# Reading a nanobody interface on a bacterial multidrug transporter

An aspartate is the residue to look at first on this part of the target, because it offers a negative charge that a binder's arginine can pair with. Around it lie a few small and greasy residues, a lysine and, further along, a second aspartate and a serine. The target is a bacterial multidrug transporter, and the sequence below may be only one domain of it. The binder is a nanobody. Everything here, structures and binding outcomes alike, comes from computation; nothing was measured at the bench.

Target sequence: MAKILITGTHGVEDPTKAGLTFIAAKGAKEAGHDVTISLLGDATILMKSAVRDSIVPVGLSPLKEIFQFSVDNKMPIFI

Starting nanobody: QVQLVESGGGLVQAGGSLRLSCAASGFTGSIVLSAWYRQAPGKEREWVAAIESRDGKTRYADSVKGRFTISRDNAKNTVYLQMNSLKPEDTAVYYCNVVIRDRRGNFNEYWGQGTQVTVSA

Here is the predicted structure of the unmutated complex.
Amino acid sequence: MAKILITGTHGVEDPTKAGLTFIAAKGAKEAGHDVTISLLGDATILMKSAVRDSIVPVGLSPLKEIFQFSVDNKMPIFI
Amino acid sequence: QVQLVESGGGLVQAGGSLRLSCAASGFTGSIVLSAWYRQAPGKEREWVAAIESRDGKTRYADSVKGRFTISRDNAKNTVYLQMNSLKPEDTAVYYCNVVIRDRRGNFNEYWGQGTQVTVSA
């Protein structure tokens, strides 16, 4: 088990990279690591529900679903 | 003080059309995202459509694709929802939502008061 910080820097301008932040966090959590998420700059918009509702990353699950995994597994999200 | 004023709701027969407006005022900074939600009695609030201010990209819930069109007028800070081919199941209170980037770079989310849309059979 490691302590892992996942940093996201993209918001509505790059839906795929915005989603990848949470996909990486999910993968690390499922591997048994202690995961913290940090949202910087444009990524801080992802804390707004309308943004999460509106973004569907290309080839990935809807952002609201992958974000909800972090919430359900109590991963801290800092901005 | 930020205000969002929705208008354009009303009673309409199935197959008809309505155009909702949401005018934003009382803020500094810029609107980044505008969206419409709806809530029918006894149901959870449902995302309907969104438009990004920067490039005008739009997204829609599957239940309204092809019937609803979201648009905006940047000069008036107003977002619109054109609702065509209305069905009784579209009956709901419609809420506008905007996300504003303030001058410090922080994002703030605001909701309107809602406007009733009723679609009769």

Residue numbers simply count along each chain as shown, so they don't follow an antibody numbering scheme.

In the starting model, the target's aspartate is D42, and the binder's R101, in CDR3, forms a salt bridge with it. Nearby in CDR3, F107 packs against D42, T44 and I45, and its backbone hydrogen-bonds to K48. V99 rests on I45 and K48, while E109 lies against K48 and hydrogen-bonds to S49 and to the backbone of A50. From CDR1, V32 meets I45 and L33 covers A50, V51 and S54. The framework residues Y37 and W47 hydrogen-bond to D53 and S54 respectively, and the side chain of R59, in CDR2, hydrogen-bonds to the backbone of S54.

## CDR3 at D42, and CDR1 at A50

The first variant carries two CDR3 mutations, V99->K and R101->F. V99 is the small hydrophobic contact on the target's I45 and K48, and R101 is the salt-bridge partner of D42. This variant is less likely to bind, by the model, so the starting design remains the best design so far. The model doesn't settle on a placement for either new side chain. A plausible reason is charge: K99 would put a positive group near the target's K48, and F101 can't pair with D42. The two effects can't be separated here.

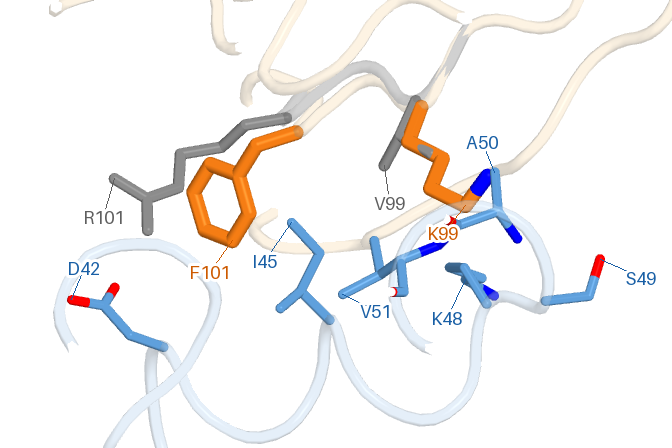
Close-up of V99->K and R101->F laid onto the earlier design's pose, with the old side chains in gray, the new ones in orange and the target's D42, I45, K48, S49, A50 and V51 in blue. Each close-up shows one of several predicted models, with close polar atoms joined by dashes; the description keeps to bonds found in a majority of the models.

Next comes L33->F in CDR1. L33 packs on the target's A50, V51 and S54. Predicted binding is essentially unchanged, and the mutation is not carried forward. F33 keeps all three contacts and adds V12, which the binder's E52 now touches too. Meanwhile W47 loses its hydrogen bond to S54, and E109 loses the one to S49. The larger ring probably gains hydrophobic contact, with the lost polar contacts offsetting it.

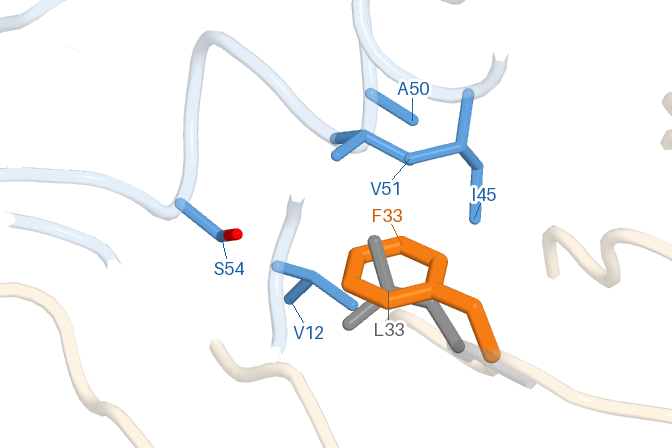
Close-up of L33->F, with the target's V12, I45, A50, V51 and S54.

R101->N tests the D42 contact alone. Arginine is long and positively charged; asparagine is shorter and neutral. The model predicts weaker binding, and R101 stays. N101 has no reliably placed contacts. The likely cause is the loss of the charge that pairs with D42.

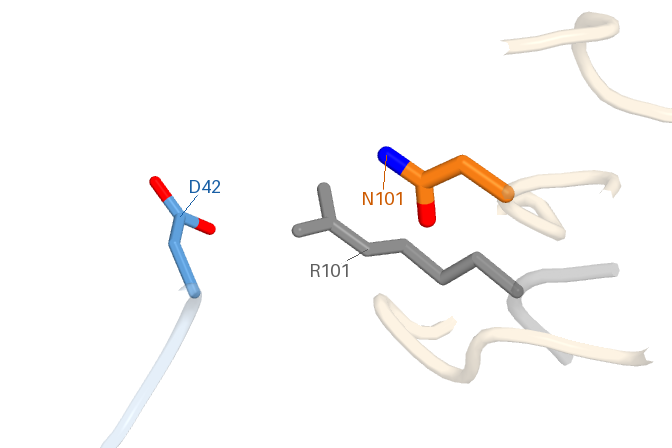
Close-up of R101->N, with the target's D42.

## The CDR3 stretch over T44, I45 and K48

The next variant combines F107->M and N108->G. F107 packs on the target's D42, T44 and I45 and hydrogen-bonds to K48 through its backbone, whereas N108 only grazes K48. Together the mutations bring a predicted loss, so neither is kept. The modelled position of both residues is uncertain. Methionine is hydrophobic but not aromatic, and glycine has no side chain at all; either change could matter.

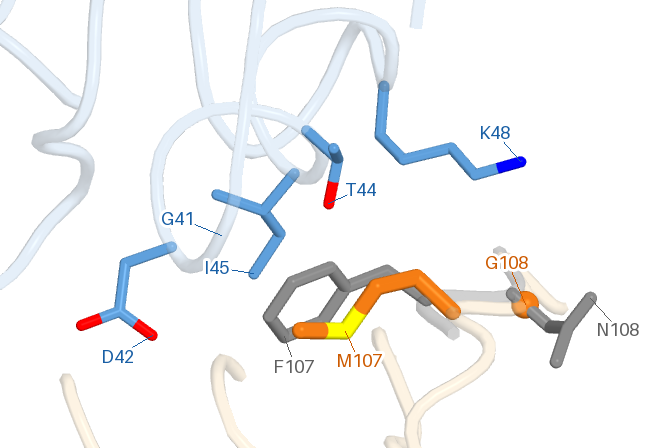
Close-up of F107->M and N108->G, with the target's G41, D42, T44, I45 and K48.

F107->M then appears by itself, with N108 left in place. Again the variant is less likely to bind, by the model, and the best design so far doesn't change. M107 has no dependable pose, so its contacts can't be read. This variant shows that the methionine is enough to bring a predicted loss without the glycine, perhaps because the flat aromatic face is gone.

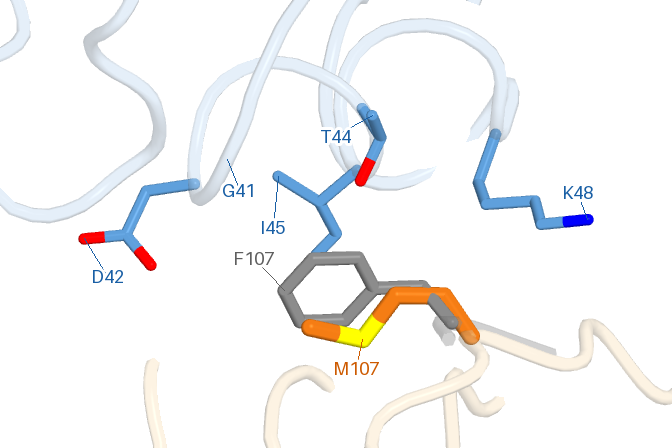
Close-up of F107->M, with the target's G41, D42, T44, I45 and K48.

One position earlier, N106->R swaps a neutral polar residue for a positively charged one. N106 has no lasting contact with the target. Predicted binding holds level, and N106 is retained. R106 finds no lasting contact either, which fits a side chain that takes little part in the interface.

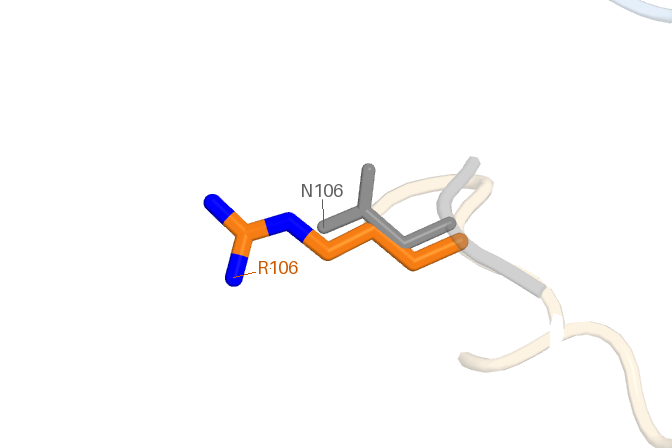
Close-up of N106->R, with no target residue near enough to be drawn.

## From CDR2 at E13 to CDR3 at K48

R54->F moves the story to CDR2, where R54 makes only a marginal contact with the target's E13. Predicted binding is reduced, and the arginine stays. F54 can't be placed with confidence. Phenylalanine lacks the positive charge that suits a nearby glutamate, which may account for the loss, although the original contact is so slight that this explanation is tentative.

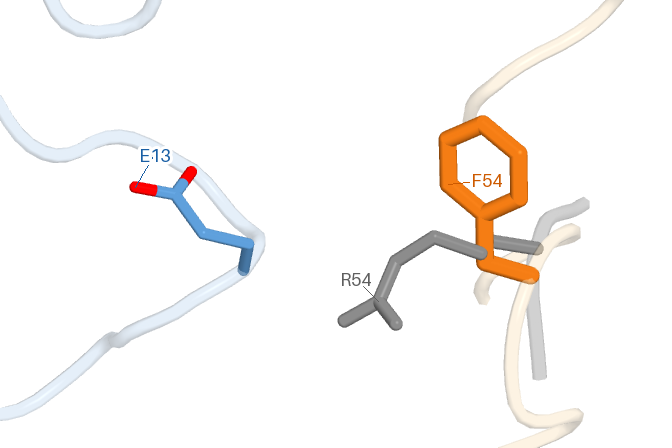
Close-up of R54->F, with the target's E13.

Back in CDR3, R101->G removes the whole side chain that forms the salt bridge with D42. The model expects this variant to bind less well, so R101 is kept. No trustworthy contact is modelled for G101. With no side chain, glycine cannot replace the lost charge pairing.

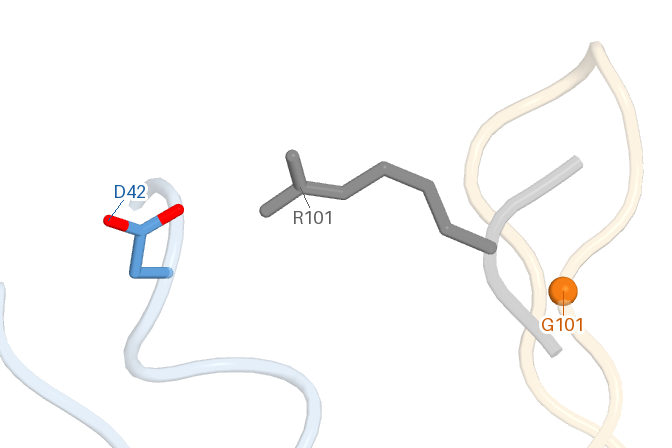
Close-up of R101->G, with the target's D42.

E109->D keeps the negative charge but shortens the side chain. E109 packs on the target's K48 and hydrogen-bonds to S49 and to the backbone of A50. This mutation is predicted to strengthen binding, and it is carried forward: the best design so far now has D109. In the new model D109 still packs on K48, but both of E109's hydrogen bonds are absent, and L33 no longer touches V51. The listed contacts therefore don't explain the gain; all they show is that an acidic side chain remains beside a lysine.

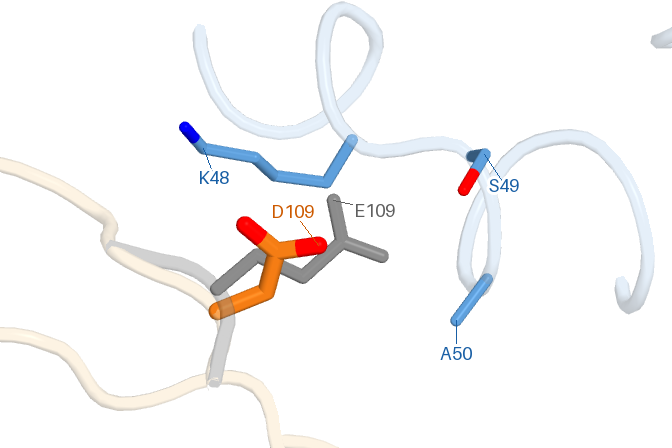
Close-up of E109->D, with the target's K48, S49 and A50.

## The S54 edge, the K48 side and V12

Starting from the D109 design, R59->L changes a CDR2 residue whose side chain hydrogen-bonds to the backbone of the target's S54. The predicted loss is large, and R59 remains. L59 has no well-defined place in the model. Leucine's side chain can't hydrogen-bond, so the loss of a polar group at this edge is a reasonable explanation.

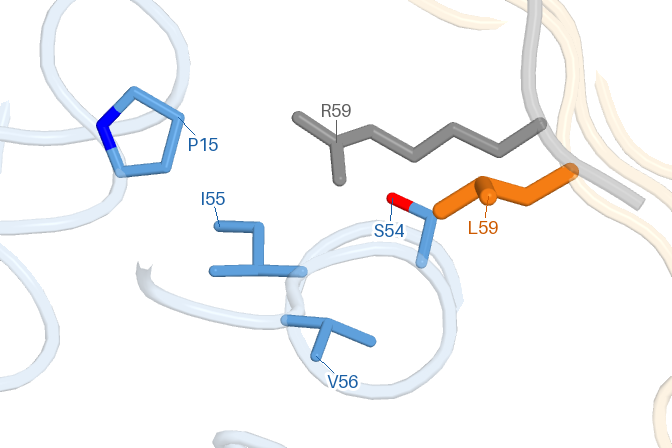
Close-up of R59->L, with the target's P15, S54, I55 and V56.

D109->A goes back to the newly introduced aspartate, which packs on K48. By the model, this variant is much less likely to bind, and D109 stays. The contacts of A109 can't be resolved. Alanine is small and uncharged, so it offers nothing to attract the lysine's positive charge, and that probably contributes.

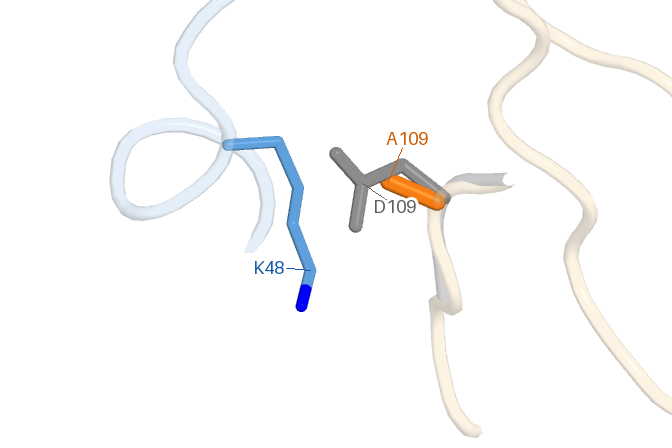
Close-up of D109->A laid onto the earlier design's pose, with the target's K48.

E52->V replaces a charged CDR2 residue with a hydrophobic one. E52 has only a faint contact with the target's V12. Predicted binding is about the same, and E52 is retained. V52 makes no steady contact, while L33 regains its packing on V51. The weak contact at the start suggests that there was little to lose here.

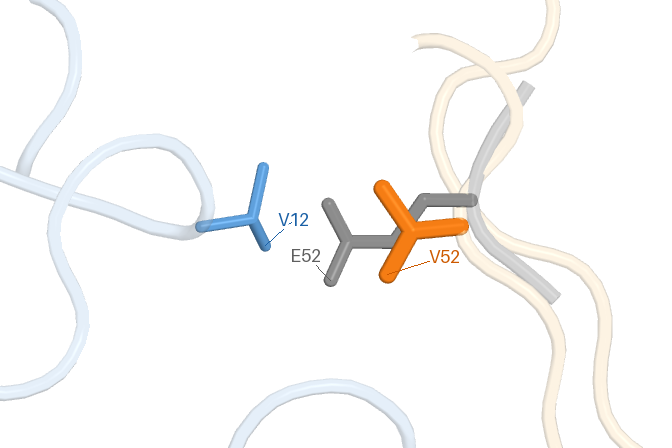
Close-up of E52->V, with the target's V12.

## The CDR3 aromatic and its neighbours

F107->I puts a branched, nonaromatic side chain where F107 packs on the target's T44 and I45 and hydrogen-bonds to K48 through its backbone. The model predicts much weaker binding, so F107 stays. I107 is not confidently positioned. Isoleucine is hydrophobic enough for such a patch, so the missing aromatic ring is the more likely problem.

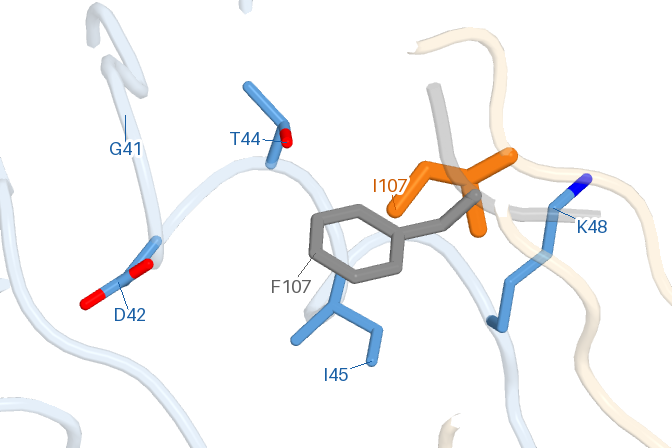
Close-up of F107->I, with the target's G41, D42, T44, I45 and K48.

N108->R changes the residue next door, which just brushes the target's K48. Here too the predicted loss is large, and N108 is kept. The model gives no firm position for R108. An arginine close to a lysine brings two positive charges together, and their repulsion is a likely contributor.

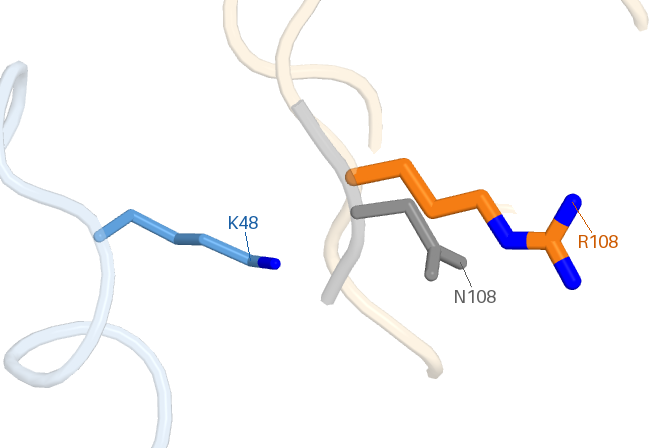
Close-up of N108->R, with the target's K48.

The next variant pairs F107->I with N97->V. N97 is a CDR3 residue with a slight contact on A50, and F107 has the same contacts as before. The pair is predicted to weaken binding, and the best design so far is unchanged. This time the contacts can be read. V97 still only grazes A50, and I107 packs on I45 and K48 but loses T44 and the backbone hydrogen bond. Elsewhere, R54 gains a salt bridge with D42, R59 hydrogen-bonds to the backbone of V12 instead of S54, V99 trades K48 for V51, and L33 leaves A50. The loss of the aromatic ring may again matter, but with two mutations and so many shifted contacts, no single cause stands out.

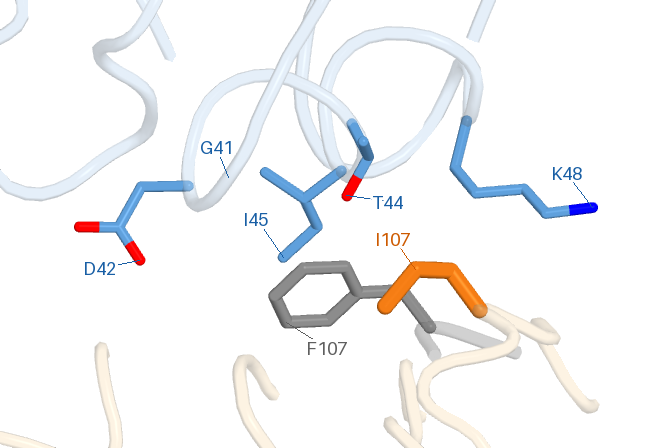
Close-up of F107->I from the variant that also carries N97->V, with the target's G41, D42, T44, I45 and K48.

## CDR1 and CDR3 on the hydrophobic patch

L33->F returns, now in the design that carries D109. In this background L33 packs only on the target's A50. Predicted binding is improved, and the mutation is kept, so the best design so far has both F33 and D109. F33 packs on V12, A50, V51 and S54, and R59 also packs on S54, although V32 loses I45. The larger aromatic side chain probably helps by covering more of the small hydrophobic residues. The same mutation made no predicted difference beside E109, so its value seems to depend on its surroundings.

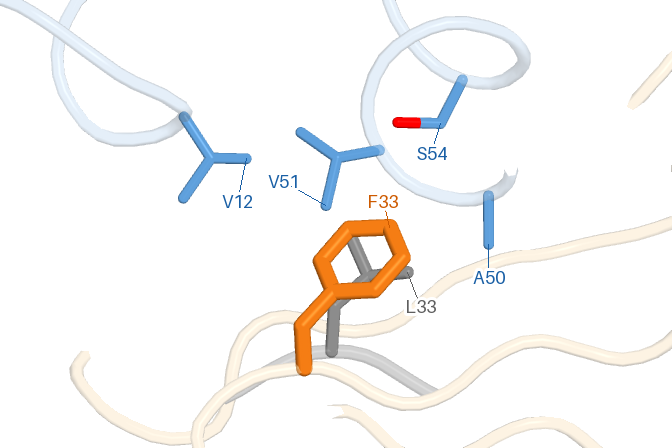
Close-up of L33->F in the D109 design, with the target's V12, A50, V51 and S54.

V99->F enlarges the CDR3 residue that packs on the target's I45 and K48. The result is a large predicted loss, and V99 is retained. F99 has no pose the model can stand behind. The residue is still hydrophobic, so size is the likelier difficulty: a bulky ring may not fit where a small valine does.

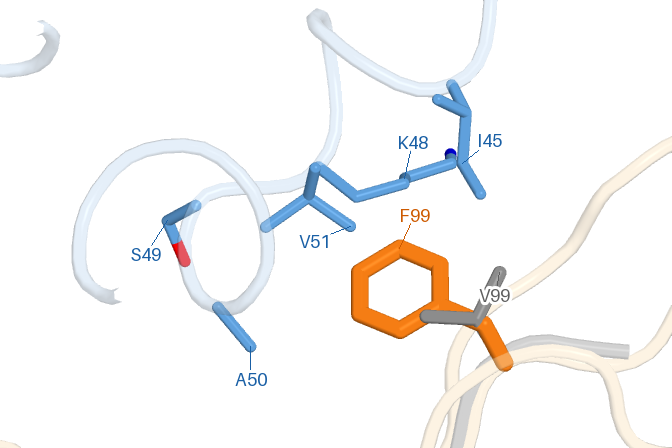
Close-up of V99->F laid onto the earlier design's pose, with the target's I45, K48, S49, A50 and V51.

## CDR2 at S54 with CDR3 at I45

Two mutations now come together, R59->N and F107->Y. R59 packs on the target's S54 and hydrogen-bonds to its backbone; F107 packs on T44 and I45, with its backbone hydrogen-bonded to K48. The variant is far less likely to bind, by the model, and neither mutation is kept. N59 retains the hydrogen bond but not the packing. Y107 keeps I45 and the backbone hydrogen bond but loses T44. These modest contact changes don't fully explain so large a loss, and the share of each mutation is unknown.

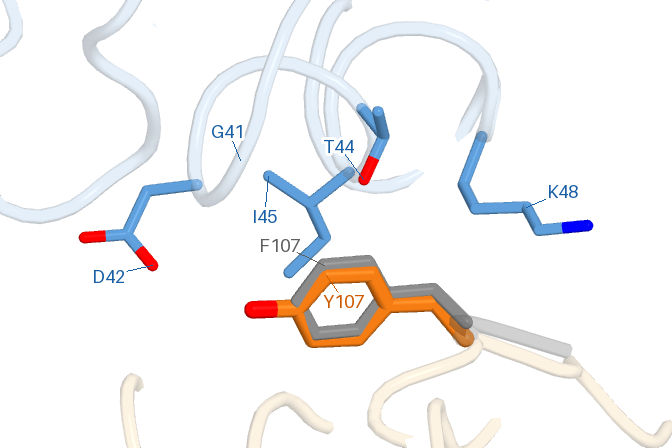
Close-up of F107->Y from the variant that also carries R59->N, with the target's G41, D42, T44, I45 and K48.

Another pair follows, R59->H and V99->I. R59 has the S54 contacts just described, and V99 packs on I45 and K48. Predicted binding is improved, and both mutations enter the best design so far. H59 packs on S54 and I55 without the former hydrogen bond, and I99 keeps both of V99's contacts. F107 regains packing on D42, while F33 loses S54 and E52 loses V12. Isoleucine's slightly larger hydrophobic surface may suit I45, and histidine keeps a polar ring at the S54 edge, but the gain belongs to the pair.

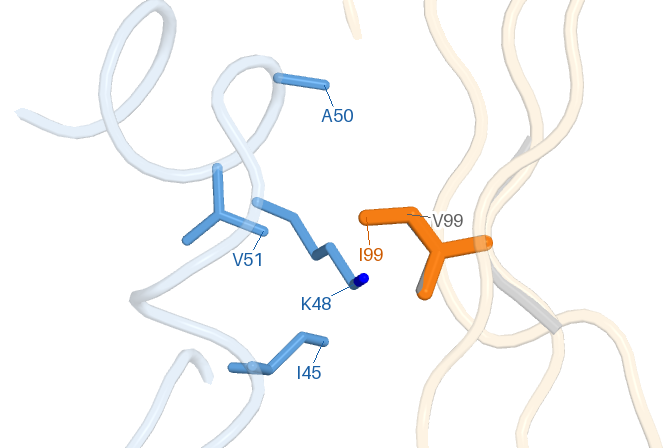
Close-up of V99->I from the variant that also carries R59->H, with the target's I45, K48, A50 and V51.

## The complete interface

The overall best is this last design, with L33->F, R59->H, V99->I and E109->D. Compared with the starting nanobody, it is much more likely to bind, by the model, and its modelled interface is confident. Whether it binds in reality is unknown.

Final nanobody: QVQLVESGGGLVQAGGSLRLSCAASGFTGSIVFSAWYRQAPGKEREWVAAIESRDGKTHYADSVKGRFTISRDNAKNTVYLQMNSLKPEDTAVYYCNVIIRDRRGNFNDYWGQGTQVTVSA

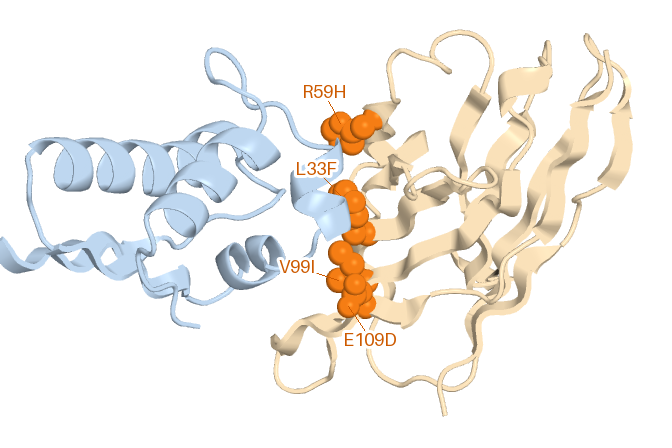
The whole final complex, with the target in pale blue, the binder in pale orange and the side chains that differ from the start as orange spheres.

## What this target wants from a binder

The predictions favor a positive charge facing D42. R101 supplies it in the final model, and every variant without that arginine is predicted to do worse, though one of them also changes V99. Lysine was never tried there, so the evidence supports arginine specifically.

Over T44 and I45, they favor phenylalanine at 107, which also hydrogen-bonds to K48 through its backbone. Methionine and isoleucine both fare worse when tried alone. Tyrosine appears only alongside R59->N, so its own effect remains open.

Beside K48, the best choice seen is a short acidic side chain. D109 is predicted to do better than glutamate and far better than alanine, and in the final model it forms a salt bridge with the lysine. Extra positive charge nearby looks unwise: N108->R brings a large predicted loss, and V99->K belongs to a losing pair.

At 99, facing I45 and K48, a compact hydrophobic residue is favored. Valine works, isoleucine is part of a winning pair, and phenylalanine is probably too large. At 33, phenylalanine covers V12, A50 and V51 well, but its predicted benefit appears only with D109 in place.

Near S54 and I55, position 59 seems to need a polar side chain. Leucine is strongly disfavored, while histidine succeeds together with V99->I; asparagine was tested only beside F107->Y, so it can't be judged. Y37 and W47, which touch A50, D53 and S54, were never varied, and keeping them is the cautious choice. R54 is also worth keeping, despite its slight contact with E13. Positions 52 and 106 tolerate the one mutation tried at each, so they offer freedom but little predicted gain.